# Mutating a minibinder against the chaperone NapD

The target is the chaperone NapD from Campylobacter ureolyticus: MNISSLVVNLIDKNGLNLAIENLNKIKNCEVIAHQNNQIVVVLECESFDEQIKTFKEIECLENVKEACMVYNYEDSDVSLKQNFIDEVLNKELKAGVIKYSGNVKV

The starting minibinder is: SSLRDRLREIIQAFKEGPPSPEEMAEYGARMKRMASEEGIKEVWKELWEEFDAEEDENSIIALAFAAHLYVRFVKHQ

Predicted structure:
């Protein structure tokens, strides 16, 4: 199980309600919070491939400027996925978003 | 303290900076304990509406960290 939280940045905040409706229609994606032109979604995916597919689906929605991953938790092998996660988080670091890689290993 | 105050405290802690692995584990355990309390889903909804009224970039990032814990420990209860 892969659980990630994203901030989805909208182009036009006047379309917030429609964007929420469209995000909630995406498999494995649920809107949990929003503020201004930003929507917090959580992705619950069975595989890394589904996570990538879902992330790209979100990026392709109308009114979506970009999607930025804030936190990612994985039950599976993290090393194979780190390059994709780093690329997404790199965009957030340039925008001032705090990076946290949260695979909780005990 | 009230359920609202305990959940607000977690969100506020995330506003102060990136959580350490130890802090994330601690806040996860606190969220899991709150998951059995009556009204947690309503309190979550009320708090994000409260943070929605703020125009603080750190608030949305804090909500993203808290949302992860909420979905992991509360939403599916």
């Amino acid at each position: 199980m892969n659980i990630s939280s994203l901030v989805v940045n909208l182009i036009d905040k006047n379309g917030l309600n429609l964007a929420i409706e469209n995000l909630n229609k995406i498999k494995n994606c649920e809107v949990i919070a929003h503020q201004n032109n930003q929507i917090v979604v959580v992705l619950e995916c069975e595989s890394f491939d589904e996570q990538i597919k879902t992330f790209k689906e979100i990026e392709c929605l109308e009114n979506v400027k970009e999607a930025c991953m804030v936190y990612n938790y994985e039950d599976s092998d993290v090393s194979l996925k780190q390059n994709f996660i780093d690329e997404v988080l790199n965009k957030e670091l340039k925008a001032g978003v705090i990076k946290y890689s949260g695979n909780v290993k005990v | 303290s009230s359920l609202r105050d305990r959940l607000r405290e977690i969100i506020q802690a995330f506003k102060e900076g990136p959580p350490s692995p130890e802090e994330m584990a601690e806040y996860g355990a606190r969220m899991k304990r709150m998951a059995s309390e009556e009204g947690i889903k309503e309190v979550w909804k009320e708090l994000w509406e409260e943070f929605d009224a703020e125009e603080d970039e750190n608030s949305i990032i804090a909500l993203a960290f808290a949302a992860h814990l909420y979905v992991r420990f509360v939403k599916h209860q």

All structures and binding effects here are computed, not measured.

## E55S, A64E and F65M

Would you expect E55S, A64E and F65M to loosen the starting binder's hold on NapD?

Result: Yes, the predicted hold loosens greatly. In the binder's helix 4, A64 hydrogen-bonds through its backbone to target S5 and rests against V40 and V70, while F65 meets target V70, Y71 and Y100. Binder loop residue E55 only grazes target Q35. The mutant cannot be placed reliably. Burying a charge at 64 is a plausible cause, though the mutations are not separated. The start remains the current lead.

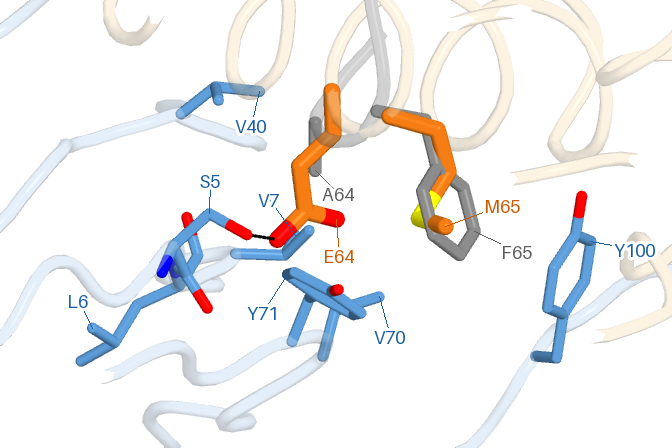
A64E and F65M near target S5, V40, V70 and Y71, with old side chains gray, new ones orange and target residues blue. In every panel, a dashed line is a polar contact in that particular model; a bond that most other predictions lack is treated as absent in the text.

## D56Q, A64L and K75R

Are D56Q, A64L and K75R favourable for binding?

Result: No, they are predicted to be highly unfavourable, and no dependable binding mode emerges. In the current lead's loops, D56 brushes target Q35 and K75 forms salt bridges with target E30 and E44. Arginine keeps that charge, so crowding by leucine at 64 seems the likelier problem.

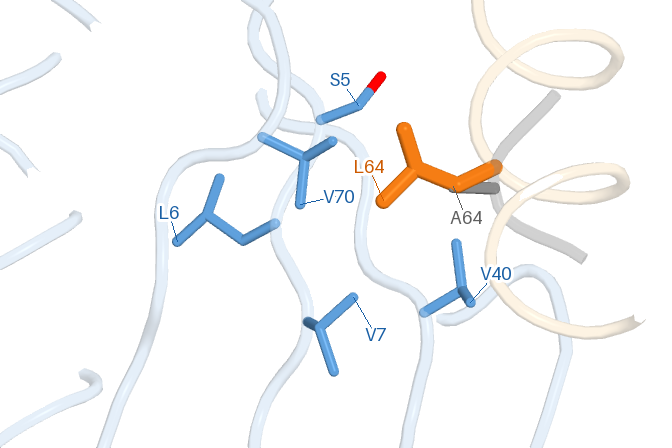
A64L beside target S5, V40 and V70.

## P18L, P19K and E57L

Do P18L, P19K and E57L leave binding intact?

Result: No, predicted binding is severely impaired, and the mutant's placement is uncertain. The old contacts do not explain this: binder P19 skims target Y100, while binder P18 and E57 have no stable partner. Losing both prolines may relax the loop after helix 1.

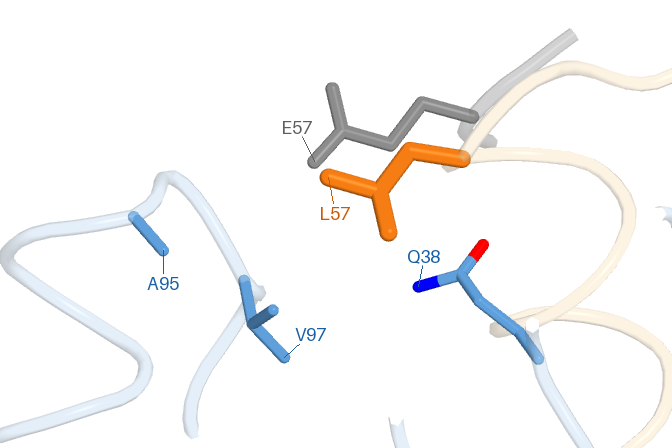
E57L, overlaid on the earlier design's pose, near target Q38, A95 and V97.

## F14L, D52A and F65Y

Do F14L, D52A and F65Y push affinity up or down?

Result: Up, by a large predicted margin. In binder helix 1, F14 has no lasting contact, whereas the L14 backbone hydrogen-bonds to target Y100. In helix 3, D52 grazes target H34 and Q35, whereas the A52 backbone bonds to Q35. Binder Y65 keeps phenylalanine's packing against target V70, Y71 and Y100. The smaller side chains may let the backbone settle closer, but no single mutation can be credited. This mutant becomes the current lead.

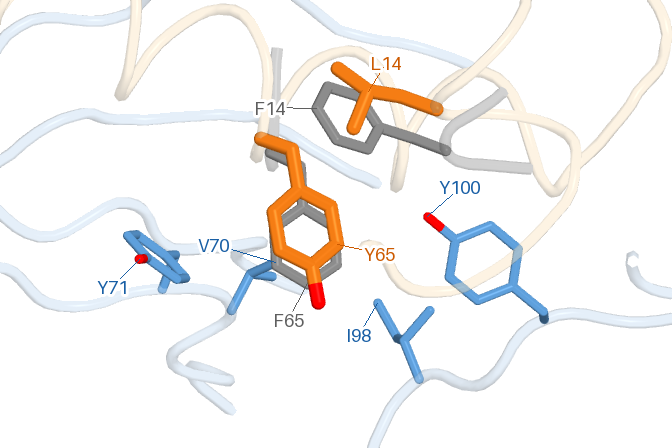
F65Y and F14L with target V70, Y71, I98 and Y100.

## H68I

Is the H68I mutant a stronger or weaker binder than the current lead?

Result: Stronger, by prediction. On binder helix 4, H68 lies against target I3, Y71 and Y73, whereas I68 meets I3, S4, S5 and Y71. A branched hydrocarbon probably fits these strands better than a polar ring. Binder R72 also gains a hydrogen bond to target Y73, although binder A64 loses touch with target V40. H68I is carried forward.

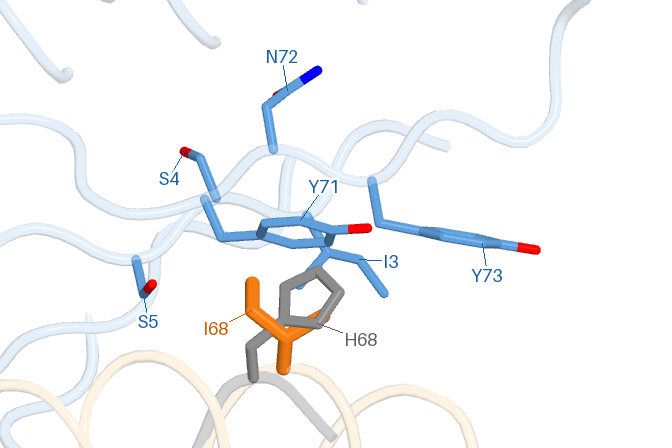
H68I among target I3, S4, S5, Y71 and Y73.

## W48V

Would you expect W48V to loosen the binder's hold?

Result: No, the modelled hold tightens. In binder helix 3, W48 rests on target I32 alone, while V48 contacts both I32 and A33. Binder A64 also regains target V40. A compact hydrophobic residue may let the helices seat better than bulky tryptophan does. W48V joins the current lead.

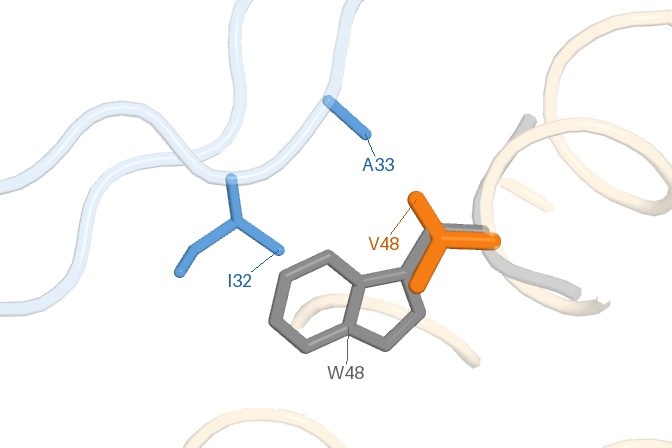
W48V beside target I32 and A33.

## G17I, R72F and F73V

Are G17I, R72F and F73V favourable for binding?

Result: No, they are computed to be very unfavourable, with no trustworthy bound arrangement. In the current lead, the backbone of loop residue G17 bonds to target Y100. On helix 4, R72 lies along target I3 and Y73 and pairs with D75, while binder F73 hardly reaches target Y73. Losing glycine's backbone freedom or arginine's contacts could each contribute.

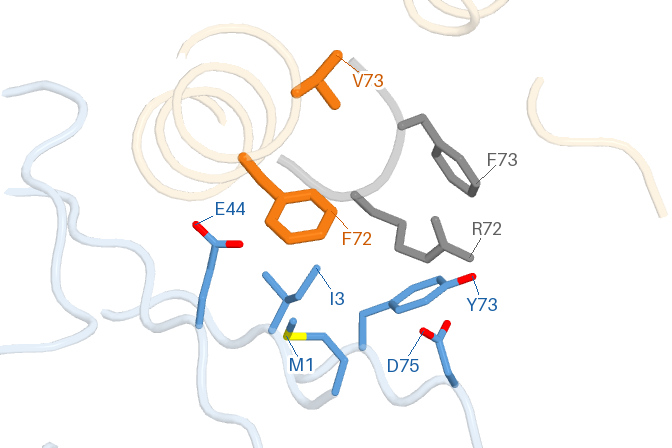
R72F and F73V, overlaid on the earlier design's pose, near target I3, Y73 and D75.

## E57L, A64S and R72W

Do E57L, A64S and R72W leave binding intact?

Result: No, predicted binding suffers badly. Binder S64 keeps the backbone bond to target S5 but loses V40. Binder W72 adds packing against target M1 but gives up the D75 salt bridge, and position 57 stays peripheral. The binder shifts, so its L14, G17 and P18 lose their contacts with target Y100, which may account for the decline.

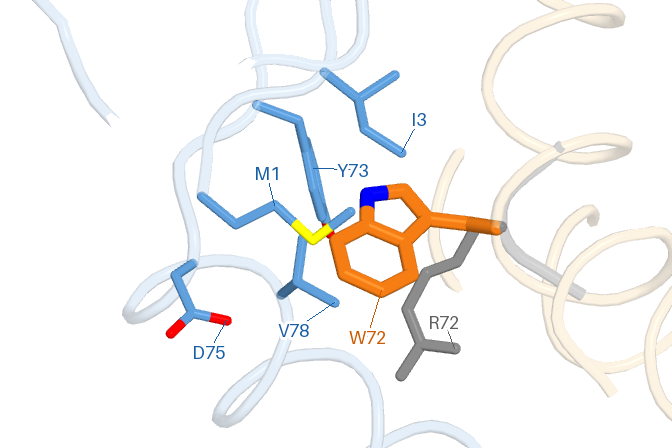
R72W near target M1, I3, Y73 and D75, with the old binder overlaid on the new pose.

## A52L, I61V and I68Y

Do A52L, I61V and I68Y push affinity up or down?

Result: Neither, the prediction suggests. Binder L52 keeps its backbone bond and adds packing against target A33 and Q35. On helix 4, the shorter V61 retains target Y100 but loses I98, and Y68 retains target I3, Y71 and Y73 but loses S4 and S5. Gains and losses may cancel, and the current lead stands.

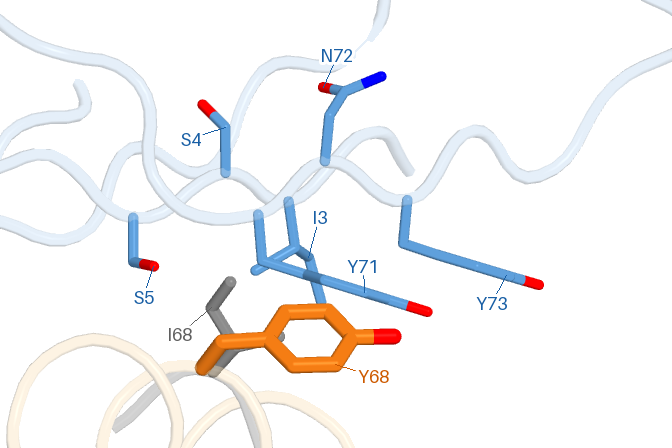
I68Y among target I3, S4, S5, Y71 and Y73.

## V71F

Is the V71F mutant a stronger or weaker binder than the current lead?

Result: Neither, it is predicted to be about on par. On binder helix 4, V71 touches target I3, V42 and E44. Phenylalanine trades I3 for target E30 and I32, while binder K75 loses its salt bridge to target E44. The wider reach apparently brings no net benefit and is not retained.

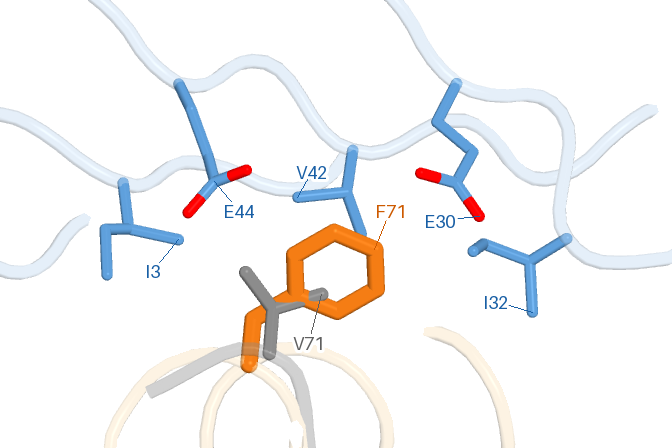
V71F with target I3, E30, I32, V42 and E44.

## S59A

Would you expect S59A to loosen the binder's hold?

Result: No, the computed hold is essentially unchanged. At this helix 4 position, serine and alanine both merely brush target Q35, so the hydroxyl seems dispensable. Binder A52 loses its backbone bond to that glutamine without evident cost. The current lead keeps S59.

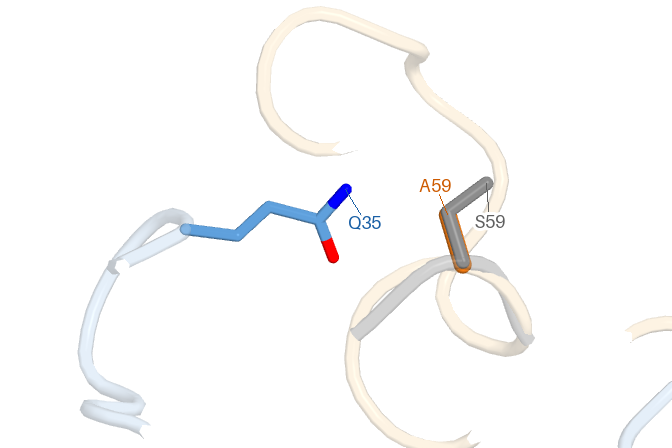
S59A near target Q35.

## E57K, A64W and A67I

Are E57K, A64W and A67I favourable for binding?

Result: No, they are strongly unfavourable in the prediction. Binder W64 spreads over target S5, L6, V7, C68 and V70, binder I67 adds target V42 to its I32 contact, and K57 remains marginal. Yet the binder moves, and its L14, G17 and P18 release target Y100. Tryptophan may wedge helix 4 out of a fit that suits alanine, although the other mutations could contribute.

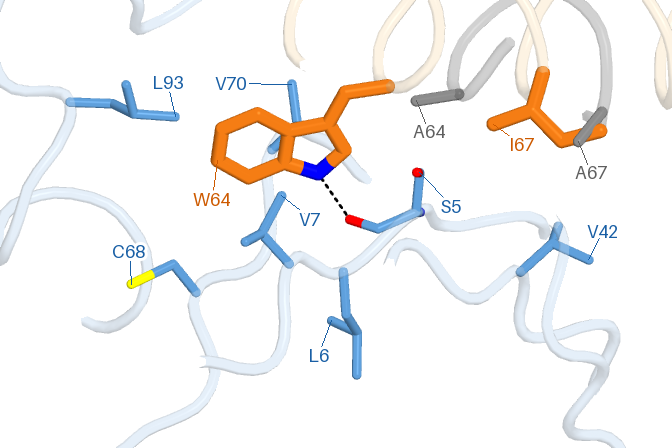
A64W and A67I with target S5, L6, V7, V42, C68 and V70.

## E16W

Does E16W leave binding intact?

Result: Yes, predicted binding is essentially untouched. In binder helix 1, E16 skims target Y100, N103 and V104, whereas W16 forms a backbone-to-backbone hydrogen bond with target K105. That bond does not use the ring, which may explain why the extra bulk adds little. The mutation is not kept.

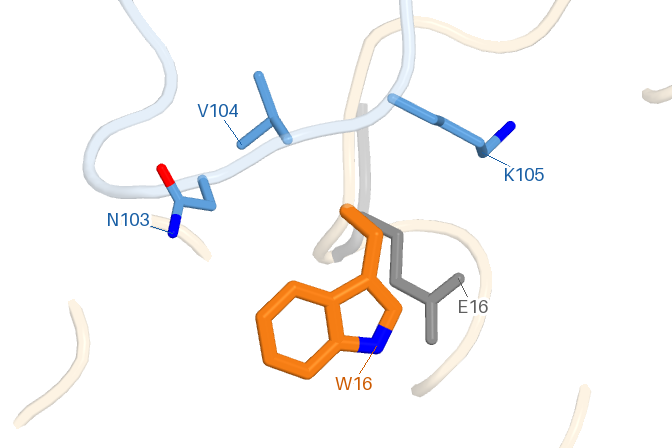
E16W near target N103, V104 and K105.

## V71I

Does V71I push affinity up or down?

Result: Modelled affinity seems to move in neither direction. Binder I71 meets the same target residues as valine: I3, V42 and E44. Elsewhere, binder F73 gains contact with target Y73, while binder Y65 loses target Y100. This site appears to accept several hydrophobic sizes, and V71 stays.

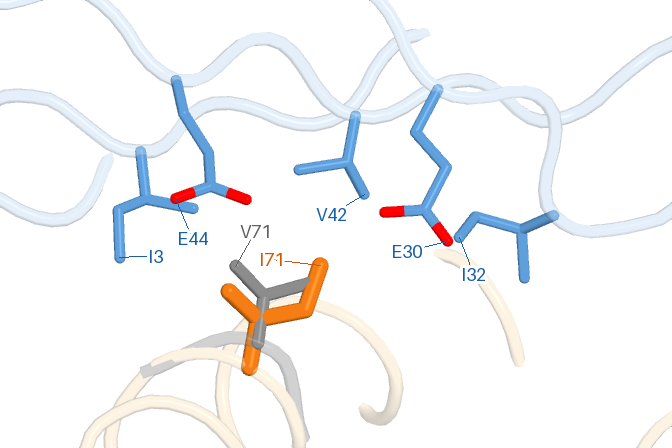
V71I beside target I3, V42 and E44.

## E16G, V48R and E57R

Is the mutant with E16G, V48R and E57R a stronger or weaker binder than the current lead?

Result: Neither, its predicted strength is similar. Binder R48 loses target A33 but still lies against I32 and hydrogen-bonds to its backbone. Binder R57 bonds to the backbone of target V97, while G16 makes only glancing contacts. The new bonds may offset the lost packing, and the current lead is unchanged.

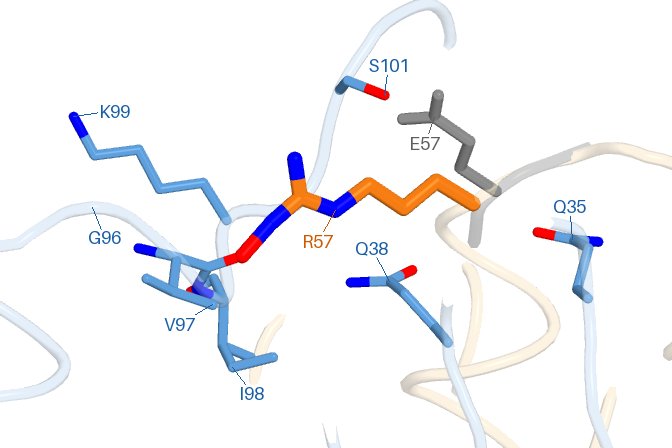
E57R near target Q35, V97 and S101.

## E54A, D56I and K75I

Would you expect E54A, D56I and K75I to loosen the binder's hold?

Result: Yes, the predicted hold loosens. In the loop before binder helix 4, A54 preserves a backbone bond to target Q35, but I56 loses one. Near the binder's end, uncharged I75 cannot replace lysine's salt bridges with target E30 and E44. Either loss could underlie the decline.

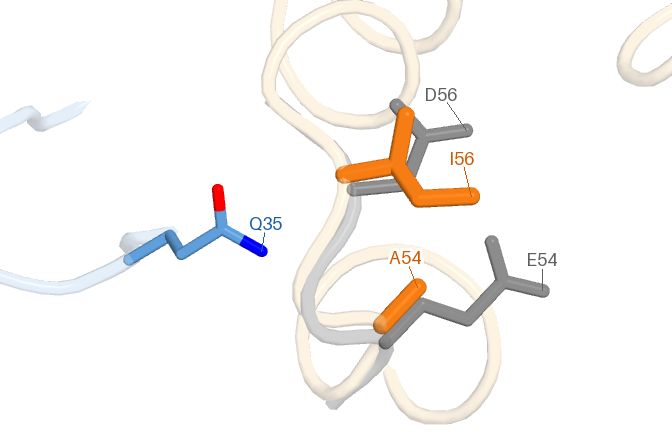
E54A and D56I beside target Q35.

## E57N, Y65V and R72H

Are E57N, Y65V and R72H favourable for binding?

Result: No, they are predicted to be unfavourable. Binder N57 gains a hydrogen bond to target Q38 and contact with I98. However, binder V65 loses target V70 and Y100, and binder H72 loses target Y73 and the D75 salt bridge. These shorter side chains probably cover too little of the surface.

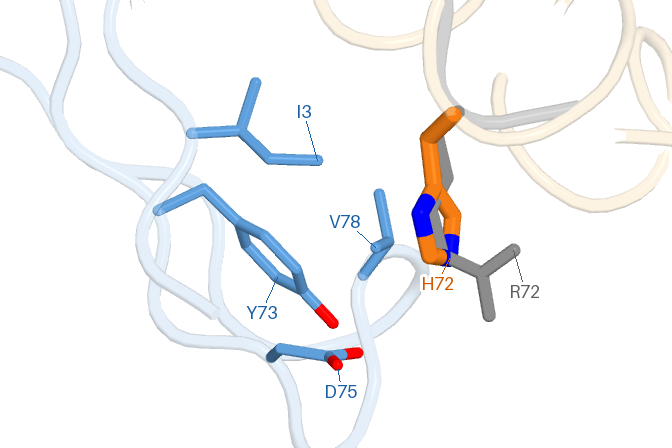
R72H near target I3, Y73 and D75.

## R72K

Does R72K leave binding intact?

Result: Yes, modelled binding is about the same. Binder K72 still lies along target I3 and Y73 but lacks the salt bridge to D75. That bridge therefore seems dispensable when a long, positive side chain remains. The current lead keeps R72.

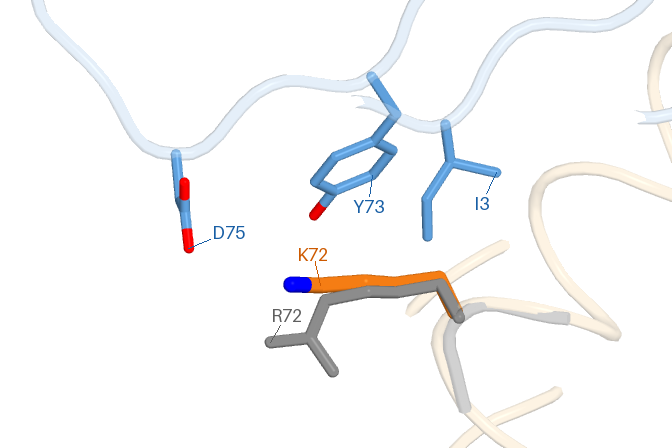
R72K with target I3, Y73 and D75.

## The final design

The best design overall carries F14L, W48V, D52A, F65Y and H68I, and is predicted to bind far better than the start, with a confidently modelled interface.

Its sequence is: SSLRDRLREIIQALKEGPPSPEEMAEYGARMKRMASEEGIKEVWKELVEEFAAEEDENSIIALAYAAILYVRFVKHQ

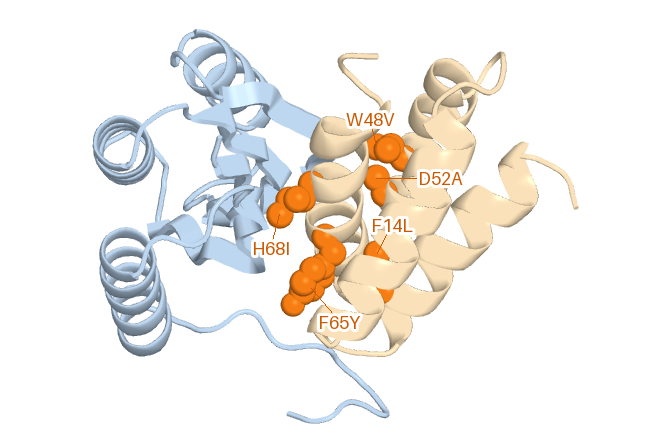
The final complex, with NapD pale blue, the binder pale orange and side chains that differ from the start as orange spheres.

## What NapD wants from a binder

The predictions favour a largely hydrophobic face of helix 4 laid across NapD's strands. They prefer alanine at binder position 64, against target S5, V40 and V70, and an aromatic residue at 65, against target V70, Y71 and Y100. Isoleucine outperforms histidine at 68, and on helix 3 valine outperforms tryptophan at 48. These two are the only gains traced to single mutations. Position 71 accepts valine, isoleucine or phenylalanine, and 72 accepts arginine or lysine.

Around this core, the favoured design pairs its K75 with target E30 and E44. Its backbone bonds to target Y100 through L14 and G17, and to target Q35 through A52, E54 and D56.

The predictions caution against replacing binder A64, altering the G17–P18–P19 loop, shortening the side chains at 65 and 72 together, or making 56 and 75 hydrophobic, although each warning comes from combined mutations. Added bulk appears to offer little, particularly when the binder shifts and loses contacts with target Y100.